# Reshaping a nanobody against a PqqD family protein

The target, a PqqD family protein from Thermodesulfobacteriota: MKDTQKPIVNTTYTVEKFDDEILLYTEAGTQAVYLNDTAHTVWLLCKEDMTVGQMVQYLEQQYPEQQKLIRGDVTGALETLLENGVIGFTDED

The starting nanobody: QLQLVESGGGLVQAGGSMRLSCAASRNIHIDSMGWHRQAPGKQRELVAGILWINIRYADSVKGRFTISRDNTKNTVYLQMNSLKVEDTAVYYCAALVLRFGEYYWGQGTQVTVSS

This is the structural model for those sequences.
């Protein structure tokens, strides 16, 4: 996963907040993807047309006390979203 | 928890200009602010957005519209120049607050461009 890659959100997913859980689902697929707060934050940033590198840099700026953890958390969240079909990547330039 | 109050809009002649404003009801950190629009019978589409240094425009408005933001007032603006009849739509303000995990939307303001 490279910093220049840009996640593209699968727009068929709907978000639901249920108790302390965040759930993504599609009616067509009938499958559910549960997200922790970190993965939900990353998913929201994917909707903002940001690259992997931009997400990391922005979050490191906003949360300097957690700076050492942010890259790992972002890439881990993106891998989870990718594996579940919630996002894909474009390889433009 | 967050209300967005749009102002501006109305009737304008083709080739004219109009400026939209949207202010947030609370003084909190807002990650992204922007504008979407929905023409009759069409789906809502992004017009322009700002998150940090990332500024986005729909292809149909590039060079004609300019988005700007005053973070001290939690206010976003859309300057619309060289307006066309096809720009006629309800324009919605949008804000992303990561801390709340939510997008927030205004009620919309009508922009009508007459030929």
């Amino acid at each position: 996963m490279k910093d220049t890659q840009k996640p593209i959100v699968n727009t068929t997913y709907t978000v639901e907040k249920f108790d302390d859980e965040i759930l993504l689902y599609t009616e067509a697929g009938t499958q559910a993807v549960y997200l922790n707060d970190t993965a939900h934050t990353v998913w929201l940033l994917c909707k903002e047309d940001m690259t992997v590198g931009q997400m990391v840099q922005y979050l490191e700026q906003q949360y300097p006390e957690q700076q050492k953890l942010i890259r790992g958390d972002v890439t881990g969240a993106l891998e989870t979203l990718l594996e579940n079909g919630v996002i894909g990547f474009t390889d433009e330039d | 928890q967050l209300q967005l109050v749009e102002s501006g809009g109305g009737l304008v002649q083709a080739g004219g200009s109009m400026r939209l404003s949207c202010a947030a009801s609370r003084n909190i950190h807002i990650d992204s602010m922007g504008w979407h629009r929905q023409a009759p019978g069409k789906q809502r589409e992004l017009v322009a957005g700002i998150l940090w240094i990332n500024i986005r425009y729909a292809d149909s408005v590039k060079g004609r519209f300019t988005i700007s933001r005053d973070n001290t007032k939690n206010t976003v603006y859309l300057q619309m120049n060289s307006l066309k009849v096809e720009d006629t739509a309800v324009y919605y303000c949008a804000a992303l607050v990561l801390r709340f995990g939510e997008y927030y939307w205004g009620q919309g303001t009508q922009v009508t461009v007459s030929s």

The site is largely helical. Target Glu48 is its hub, contacted by binder Ser32 in CDR1, Leu51, Asn54 and Arg56 in CDR2, and Leu96 and Tyr103 in CDR3. Target Tyr58 meets CDR1 and CDR2, while target Thr41, Leu44 and Leu45 offer CDR3 a mostly nonpolar patch.

However plausible they seem, all structures and binding effects here are computed, not measured. Numbering runs sequentially along each chain, without an antibody scheme. Every change is made in the binder, and each mutant is built on and compared with the baseline, the best design so far.

## 1. Ser32Arg + Trp52Asn

Problem: State how Ser32Arg + Trp52Asn alters the interaction with the target.

Solution: The predicted interaction is greatly diminished. Arg32 replaces serine's hydrogen bond to target Glu48 with a salt bridge, but binder Arg56 loses its own bridge there. Trp52 lies against target Gln57, Tyr58 and Gln61, whereas asparagine reaches only Tyr58. The mutant seems to give up packing merely to trade one bridge for another. The starting design remains the baseline.

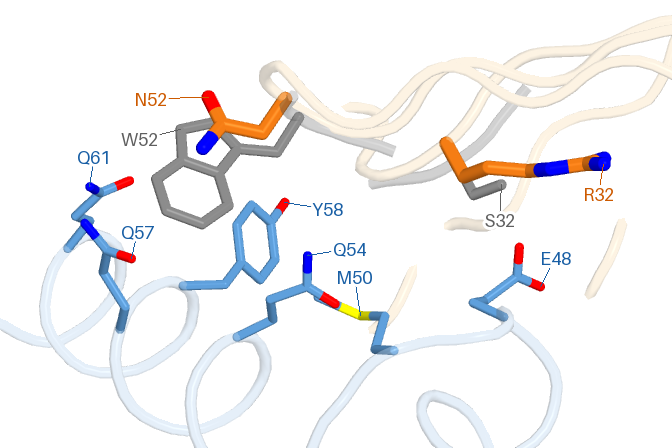
Ser32Arg and Trp52Asn, with old side chains gray, new ones orange, and target residues including Glu48, Tyr58 and Gln61 blue. In every panel, a dashed line is a polar contact in that particular model; a bond that most other predictions lack is treated as absent in the text.

## 2. Ser32Lys + Tyr103Phe

Problem: Is Ser32Lys + Tyr103Phe a help, a hindrance, or neither for binding?

Solution: A major hindrance, as modelled. Lys32 also pairs with target Glu48 while binder Arg56 lets go, suggesting that the two cations compete. Tyr103 touches target Leu44 and Lys47 and hydrogen-bonds to Glu48; phenylalanine, lacking the hydroxyl, makes no lasting contact.

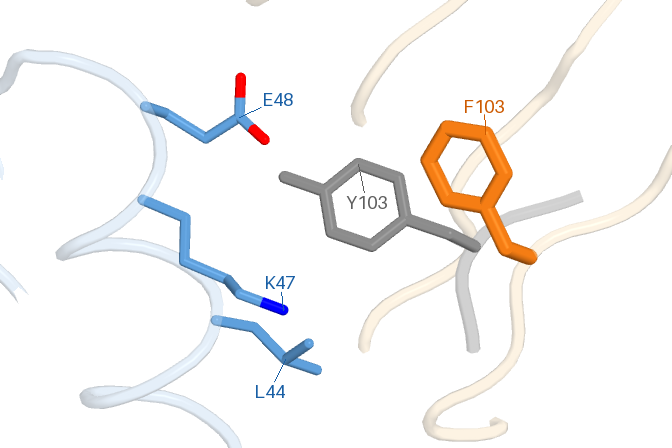
Tyr103Phe beside target Leu44, Lys47 and Glu48.

## 3. Asp31Phe + Ser32Arg

Problem: Verdict on Asp31Phe + Ser32Arg?

Solution: Highly detrimental in the prediction. Baseline Asp31 and Ser32 hydrogen-bond to target Tyr58 and Glu48, respectively. Two bulky replacements may not fit there, but the mutant cannot be placed reliably on the target, so its contacts are unknown.

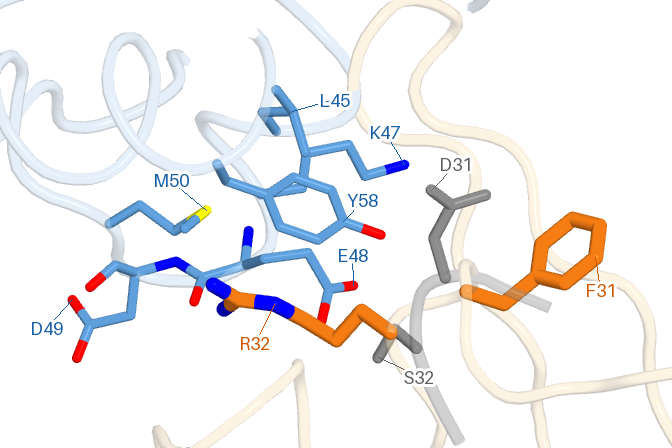
Asp31Phe and Ser32Arg overlaid on the baseline pose, near target Glu48 and Tyr58.

## 4. Arg56Asp + Glu102Ile

Problem: How does Arg56Asp + Glu102Ile alter the interaction?

Solution: The computed interaction is sharply weakened, and no dependable binding mode emerges. Arg56 bridges to target Glu48 and rests against Asp49, so aspartate would probably be repelled by both acids. Binder Glu102 only grazes target Leu44, though its change may contribute too.

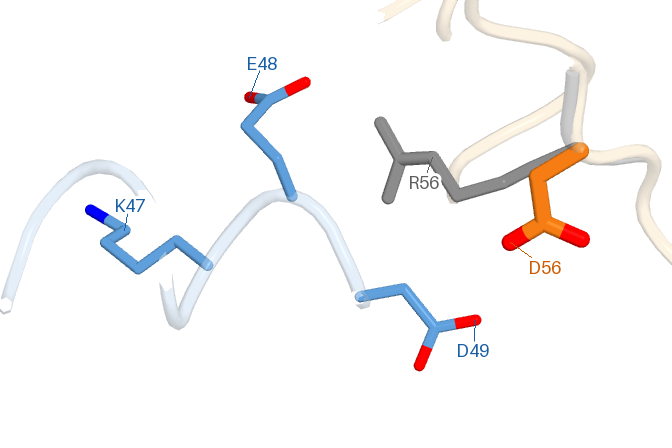
Arg56Asp overlaid on the baseline pose, near target Lys47, Glu48 and Asp49.

## 5. Asp31Val + Gly101Gln

Problem: Does Asp31Val + Gly101Gln help binding, hinder it, or neither?

Solution: It is predicted to hinder binding severely. Valine's side chain cannot reproduce the hydrogen bond from Asp31 to target Tyr58. Gly101 just brushes target His40 and Leu44; with the mutant's placement uncertain, glutamine's effect there is unclear.

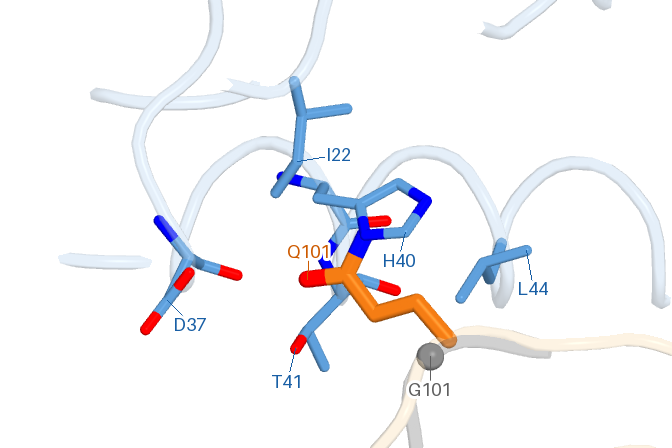
Gly101Gln overlaid on the baseline pose, near target Asp37, His40, Thr41 and Leu44.

## 6. Ser32His + Leu51Phe

Problem: What is the verdict on Ser32His + Leu51Phe?

Solution: Detrimental, as computed. His32 keeps the hydrogen bond to target Glu48, and Phe51 adds target Leu45 to leucine's partners, Glu48, Met50 and Tyr58. Binder Tyr103 slips off target Lys47, but the contacts do not really explain the decline.

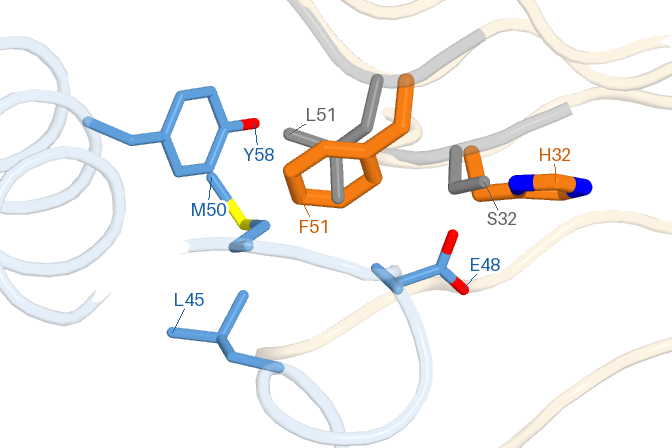
Ser32His and Leu51Phe with target Leu45, Glu48, Met50 and Tyr58.

## 7. Arg56Gly + Leu96Trp

Problem: State the effect of Arg56Gly + Leu96Trp on the interaction.

Solution: The modelled interaction is much diminished, with no trustworthy arrangement of the complex. Glycine removes the salt bridge from Arg56 to target Glu48. Leu96 sits against target Leu44 and Glu48, where tryptophan may be too large.

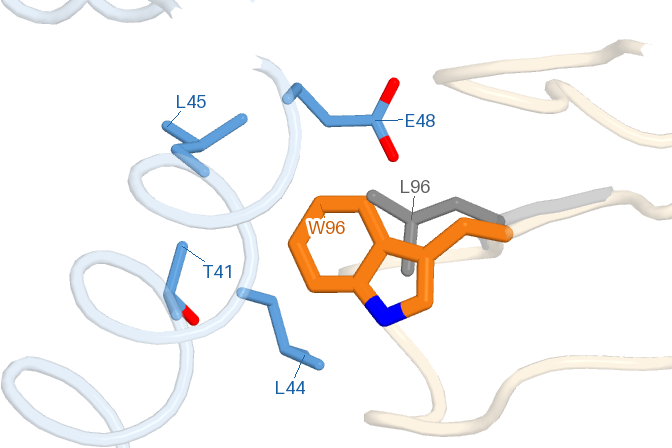
Leu96Trp overlaid on the baseline pose, near target Leu44, Leu45 and Glu48.

## 8. Leu51Ile + Gly101Leu

Problem: Leu51Ile + Gly101Leu: a help, a hindrance, or neither?

Solution: A help to predicted binding. Where glycine scarcely reaches the target, Leu101 covers its Asp37, His40, Thr41 and Leu44. Ile51 keeps target Glu48 and Met50 but leaves Tyr58, and binder Arg56 gains a hydrogen bond to the target's Glu48 backbone. Burying more helix surface plausibly drives the gain, although neither change is tested alone. Both enter the baseline.

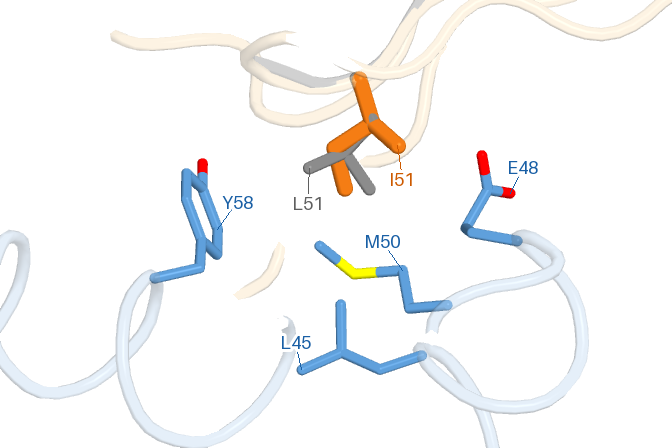
Leu51Ile among target Leu45, Glu48, Met50 and Tyr58.

## 9. Ser32Glu + Glu102Asp

Problem: Verdict on Ser32Glu + Glu102Asp?

Solution: Predicted to be strongly detrimental, leaving the pose unresolved. Glu32 would put an acid beside target Glu48, serine's hydrogen-bond partner. In this baseline, binder Glu102 forms a salt bridge with target Lys17, which the shorter aspartate may struggle to reach.

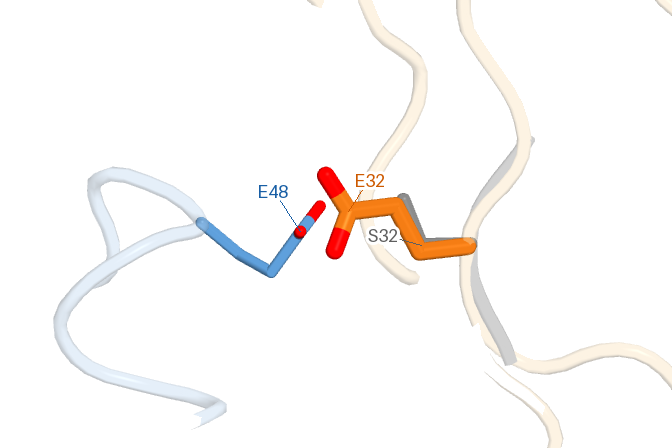
Ser32Glu overlaid on the baseline pose, beside target Glu48.

## 10. Trp52Gly + Leu96Tyr

Problem: What does Trp52Gly + Leu96Tyr do to the interaction?

Solution: It greatly weakens the predicted interaction. Glycine deletes the ring that covers target Gln57, Tyr58 and Gln61, while Tyr96 may crowd leucine's place against target Leu44 and Glu48. No reliable structure is available to separate these effects.

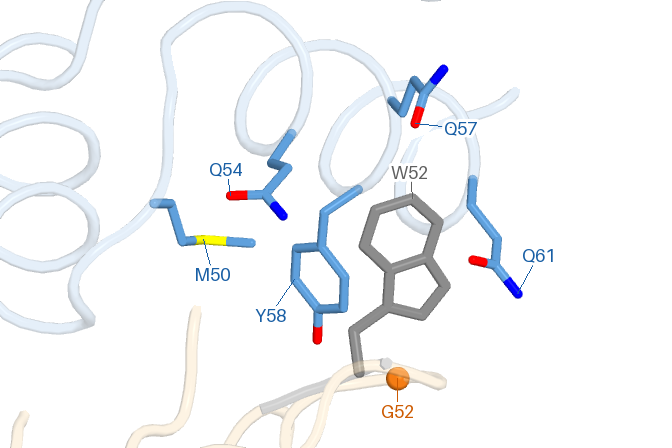
Trp52Gly facing target Gln57, Tyr58 and Gln61.

## 11. Leu101Gly + Tyr103Asp

Problem: Is Leu101Gly + Tyr103Asp a help, a hindrance, or neither?

Solution: A hindrance, by prediction. Restoring Gly101 exchanges leucine's packing along the target helix for a backbone hydrogen bond to target Lys17. Asp103 bridges to target Lys47 but abandons tyrosine's contacts with Leu44 and Glu48. The new polar links apparently fail to repay these losses.

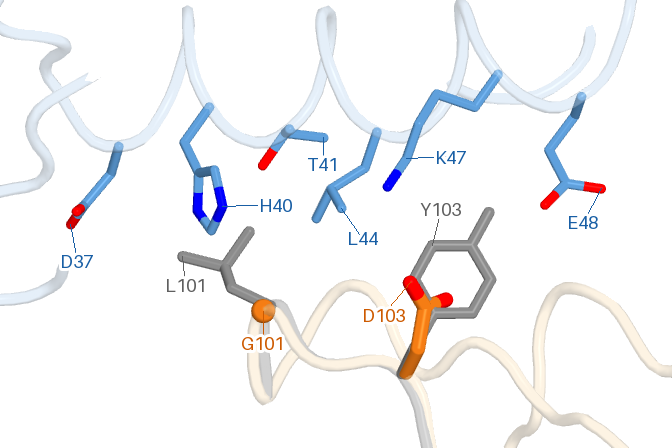
Leu101Gly and Tyr103Asp with target His40, Leu44, Lys47 and Glu48.

## 12. Leu98Pro + Tyr103Arg

Problem: Your verdict on Leu98Pro + Tyr103Arg?

Solution: Very detrimental as modelled, with no settled placement. Leu98 covers target Thr41, Leu44 and Leu45; proline offers less reach and may bend CDR3. Arg103 would replace the ring lying on target Leu44 with a positive charge near target Lys47.

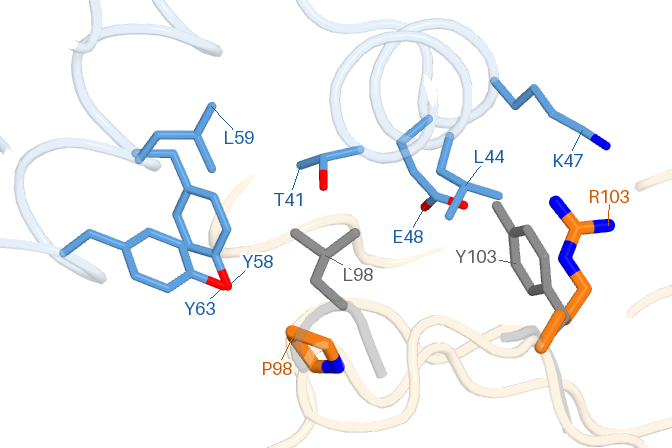
Leu98Pro and Tyr103Arg overlaid on the baseline pose, near target Thr41, Leu44, Lys47 and Glu48.

## 13. Ser32Lys + Leu98Glu

Problem: State how Ser32Lys + Leu98Glu alters the interaction.

Solution: The expected interaction is severely diminished, and its geometry is uncertain. Glu98 would bring a charge onto the nonpolar patch at target Leu44 and Leu45, probably at a high cost in lost hydration. Lys32 may again compete with binder Arg56 for target Glu48.

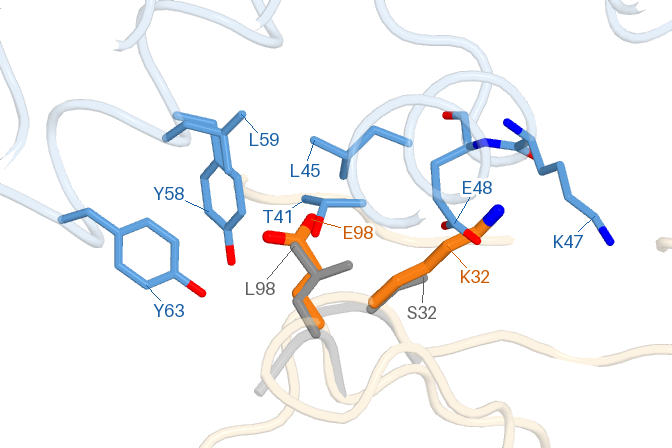
Ser32Lys and Leu98Glu overlaid on the baseline pose, near target Thr41, Leu45 and Glu48.

## 14. Asp31Gly + Leu96His

Problem: Would Asp31Gly + Leu96His help binding, hinder it, or neither?

Solution: It hinders computed binding greatly, yielding no convincing pose. Glycine lacks the side chain that hydrogen-bonds to target Tyr58, and polar histidine is probably a poor substitute for Leu96 against target Leu44.

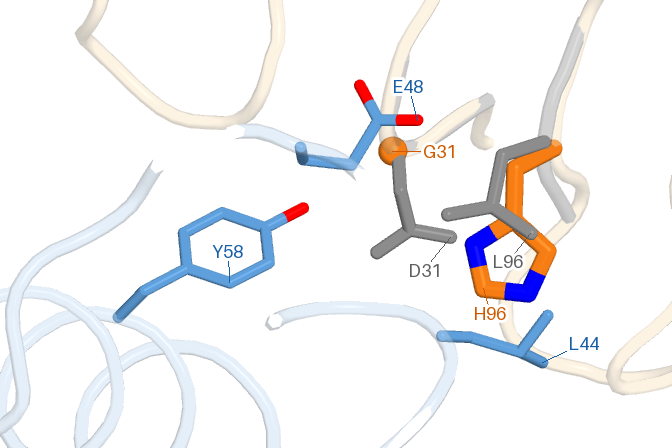
Asp31Gly and Leu96His overlaid on the baseline pose, near target Leu44, Glu48 and Tyr58.

## 15. Ile51Lys + Glu102Trp

Problem: Verdict on Ile51Lys + Glu102Trp?

Solution: Highly detrimental to predicted binding. Tryptophan cannot keep the salt bridge from Glu102 to target Lys17. Ile51 nestles against target Glu48 and Met50, where lysine might pair with the acid yet be too long for the space. The mutant's own contacts cannot be established.

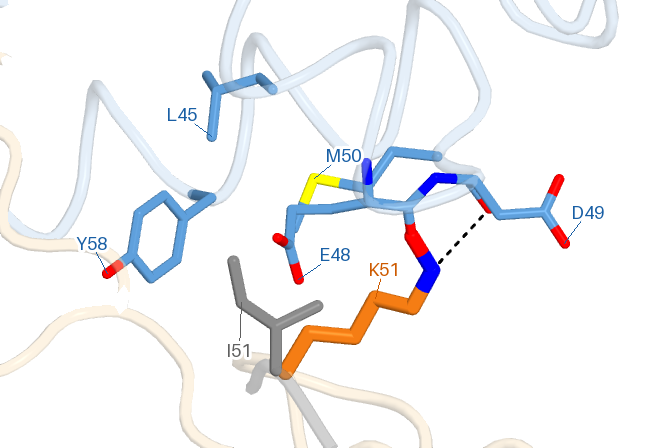
Ile51Lys among target Glu48, Asp49, Met50 and Tyr58.

## 16. His29Val + Ser32His

Problem: How does His29Val + Ser32His affect the interaction?

Solution: The modelled interaction is far weaker, with no well-defined pose. Valine forfeits the hydrogen bonds from His29 to target Tyr58 and Gln62. His32 can still bond to target Glu48 in mutant 6, which casts suspicion on Val29, but both His32 mutants fall behind their baselines.

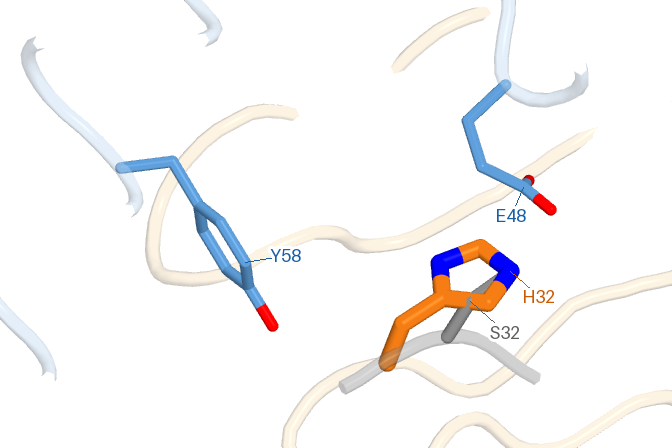
Ser32His beside target Glu48 and Tyr58.

## 17. Ile51Asn + Asn54Leu

Problem: Is Ile51Asn + Asn54Leu a help, a hindrance, or neither?

Solution: A help, as modelled. Asn51 replaces isoleucine's packing on target Glu48 and Met50 with hydrogen bonds to both the side chain and backbone of Glu48. Binder position 54 gives up a hydrogen bond to target Gln54 and, as leucine, rests on target Asp49.

Neighboring contacts shift too: binder Ile53 now meets target Met50, Gln54 and Tyr58, while binder Trp52 releases target Gln57 and Gln61. The compact amide seems to suit the acid, with Ile53 taking over nonpolar packing, but credit belongs to the pair. Both changes enter the baseline.

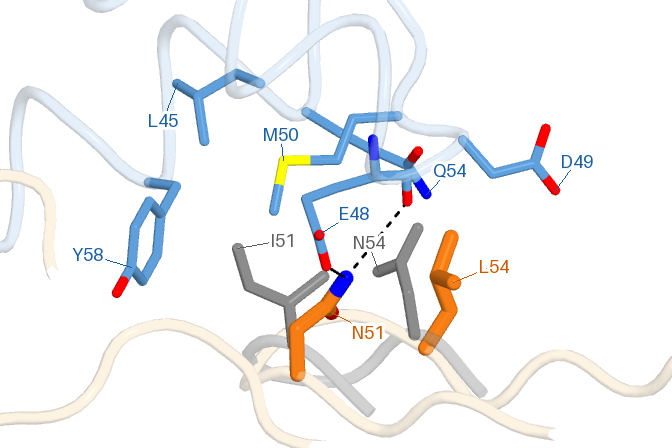
Ile51Asn and Asn54Leu with target Glu48, Asp49, Met50 and Gln54.

## 18. Asp31Met + Leu96His

Problem: What is the verdict on Asp31Met + Leu96His?

Solution: Strongly detrimental in the computation, which finds no reliable placement. Methionine lacks the carboxylate that suits target Tyr58, and His96 again puts a polar ring where leucine meets target Leu44 and Glu48. Either change could be responsible.

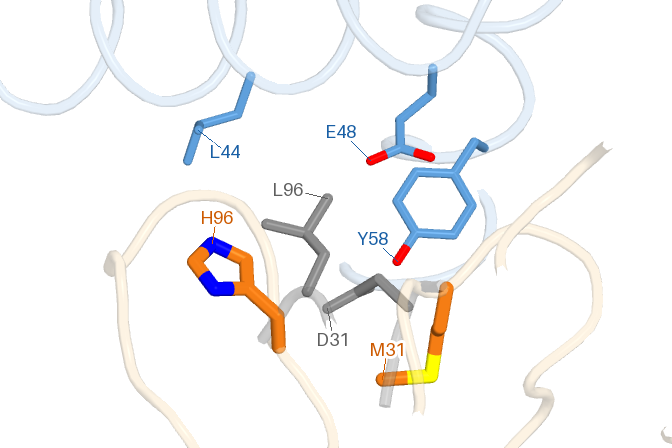
Asp31Met and Leu96His with target Leu44, Glu48 and Tyr58.

## 19. Leu96Asn + Phe100His

Problem: State how Leu96Asn + Phe100His alters the interaction.

Solution: The predicted interaction is greatly diminished, and the pose is left in doubt. Asparagine is near leucine's size but polar, so it probably suits target Leu44 poorly. Phe100 only skims target Lys17, though it could matter for loop shape.

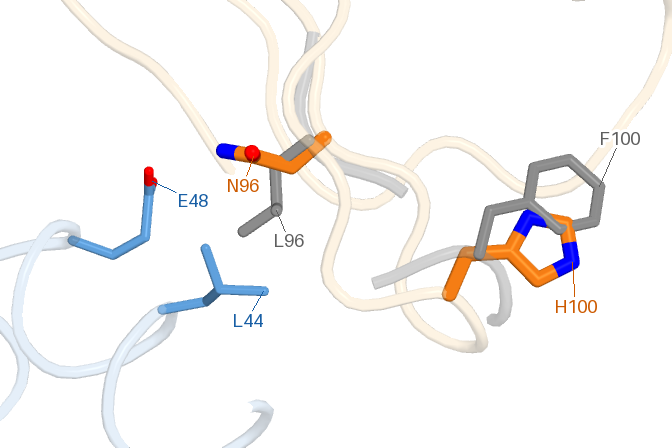
Leu96Asn and Phe100His overlaid on the baseline pose, near target Leu44 and Glu48.

## What this target wants from a binder

The best design is mutant 17, which differs from the start by Leu51Asn + Asn54Leu + Gly101Leu. It is predicted to bind better than the starting nanobody, with moderate confidence in the modelled interface.

Its sequence: QLQLVESGGGLVQAGGSMRLSCAASRNIHIDSMGWHRQAPGKQRELVAGINWILIRYADSVKGRFTISRDNTKNTVYLQMNSLKVEDTAVYYCAALVLRFLEYYWGQGTQVTVSS

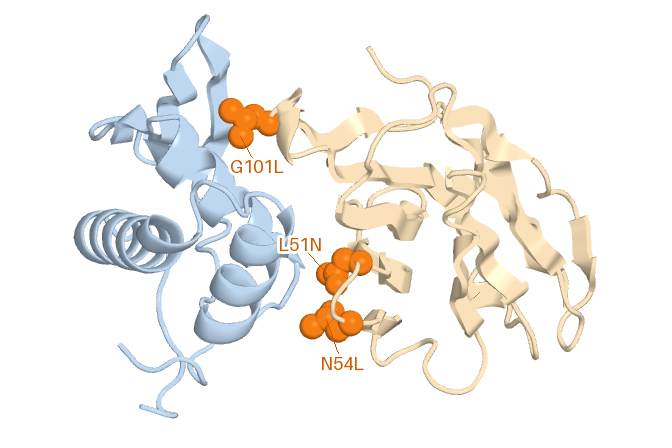
The final complex, with the target pale blue, the binder pale orange, and the side chains of Leu51Asn, Asn54Leu and Gly101Leu as orange spheres.

The predictions favor a polar network around target Glu48: a small hydrogen-bonding serine at binder position 32, an amide at 51, arginine at 56 and tyrosine at 103. Along the target helix from Asp37 to Leu45, they favor aliphatic packing from binder Leu96, Leu98 and Leu101, with Glu102 reaching target Lys17.

At target Tyr58, they favor hydrogen bonds from binder His29 and Asp31, backed by packing from Trp52 and Ile53. Binder Leu54 extends that cover to target Asp49.

They disfavor large or charged residues at binder position 32, aromatic or polar replacements at 96, proline or an acid at 98, and the loss of Asp31, Trp52, Arg56 or Tyr103. A new salt bridge appears to be a poor bargain when it displaces an existing one or sacrifices packing. Because every mutant carries two changes, these single-position preferences remain inferences.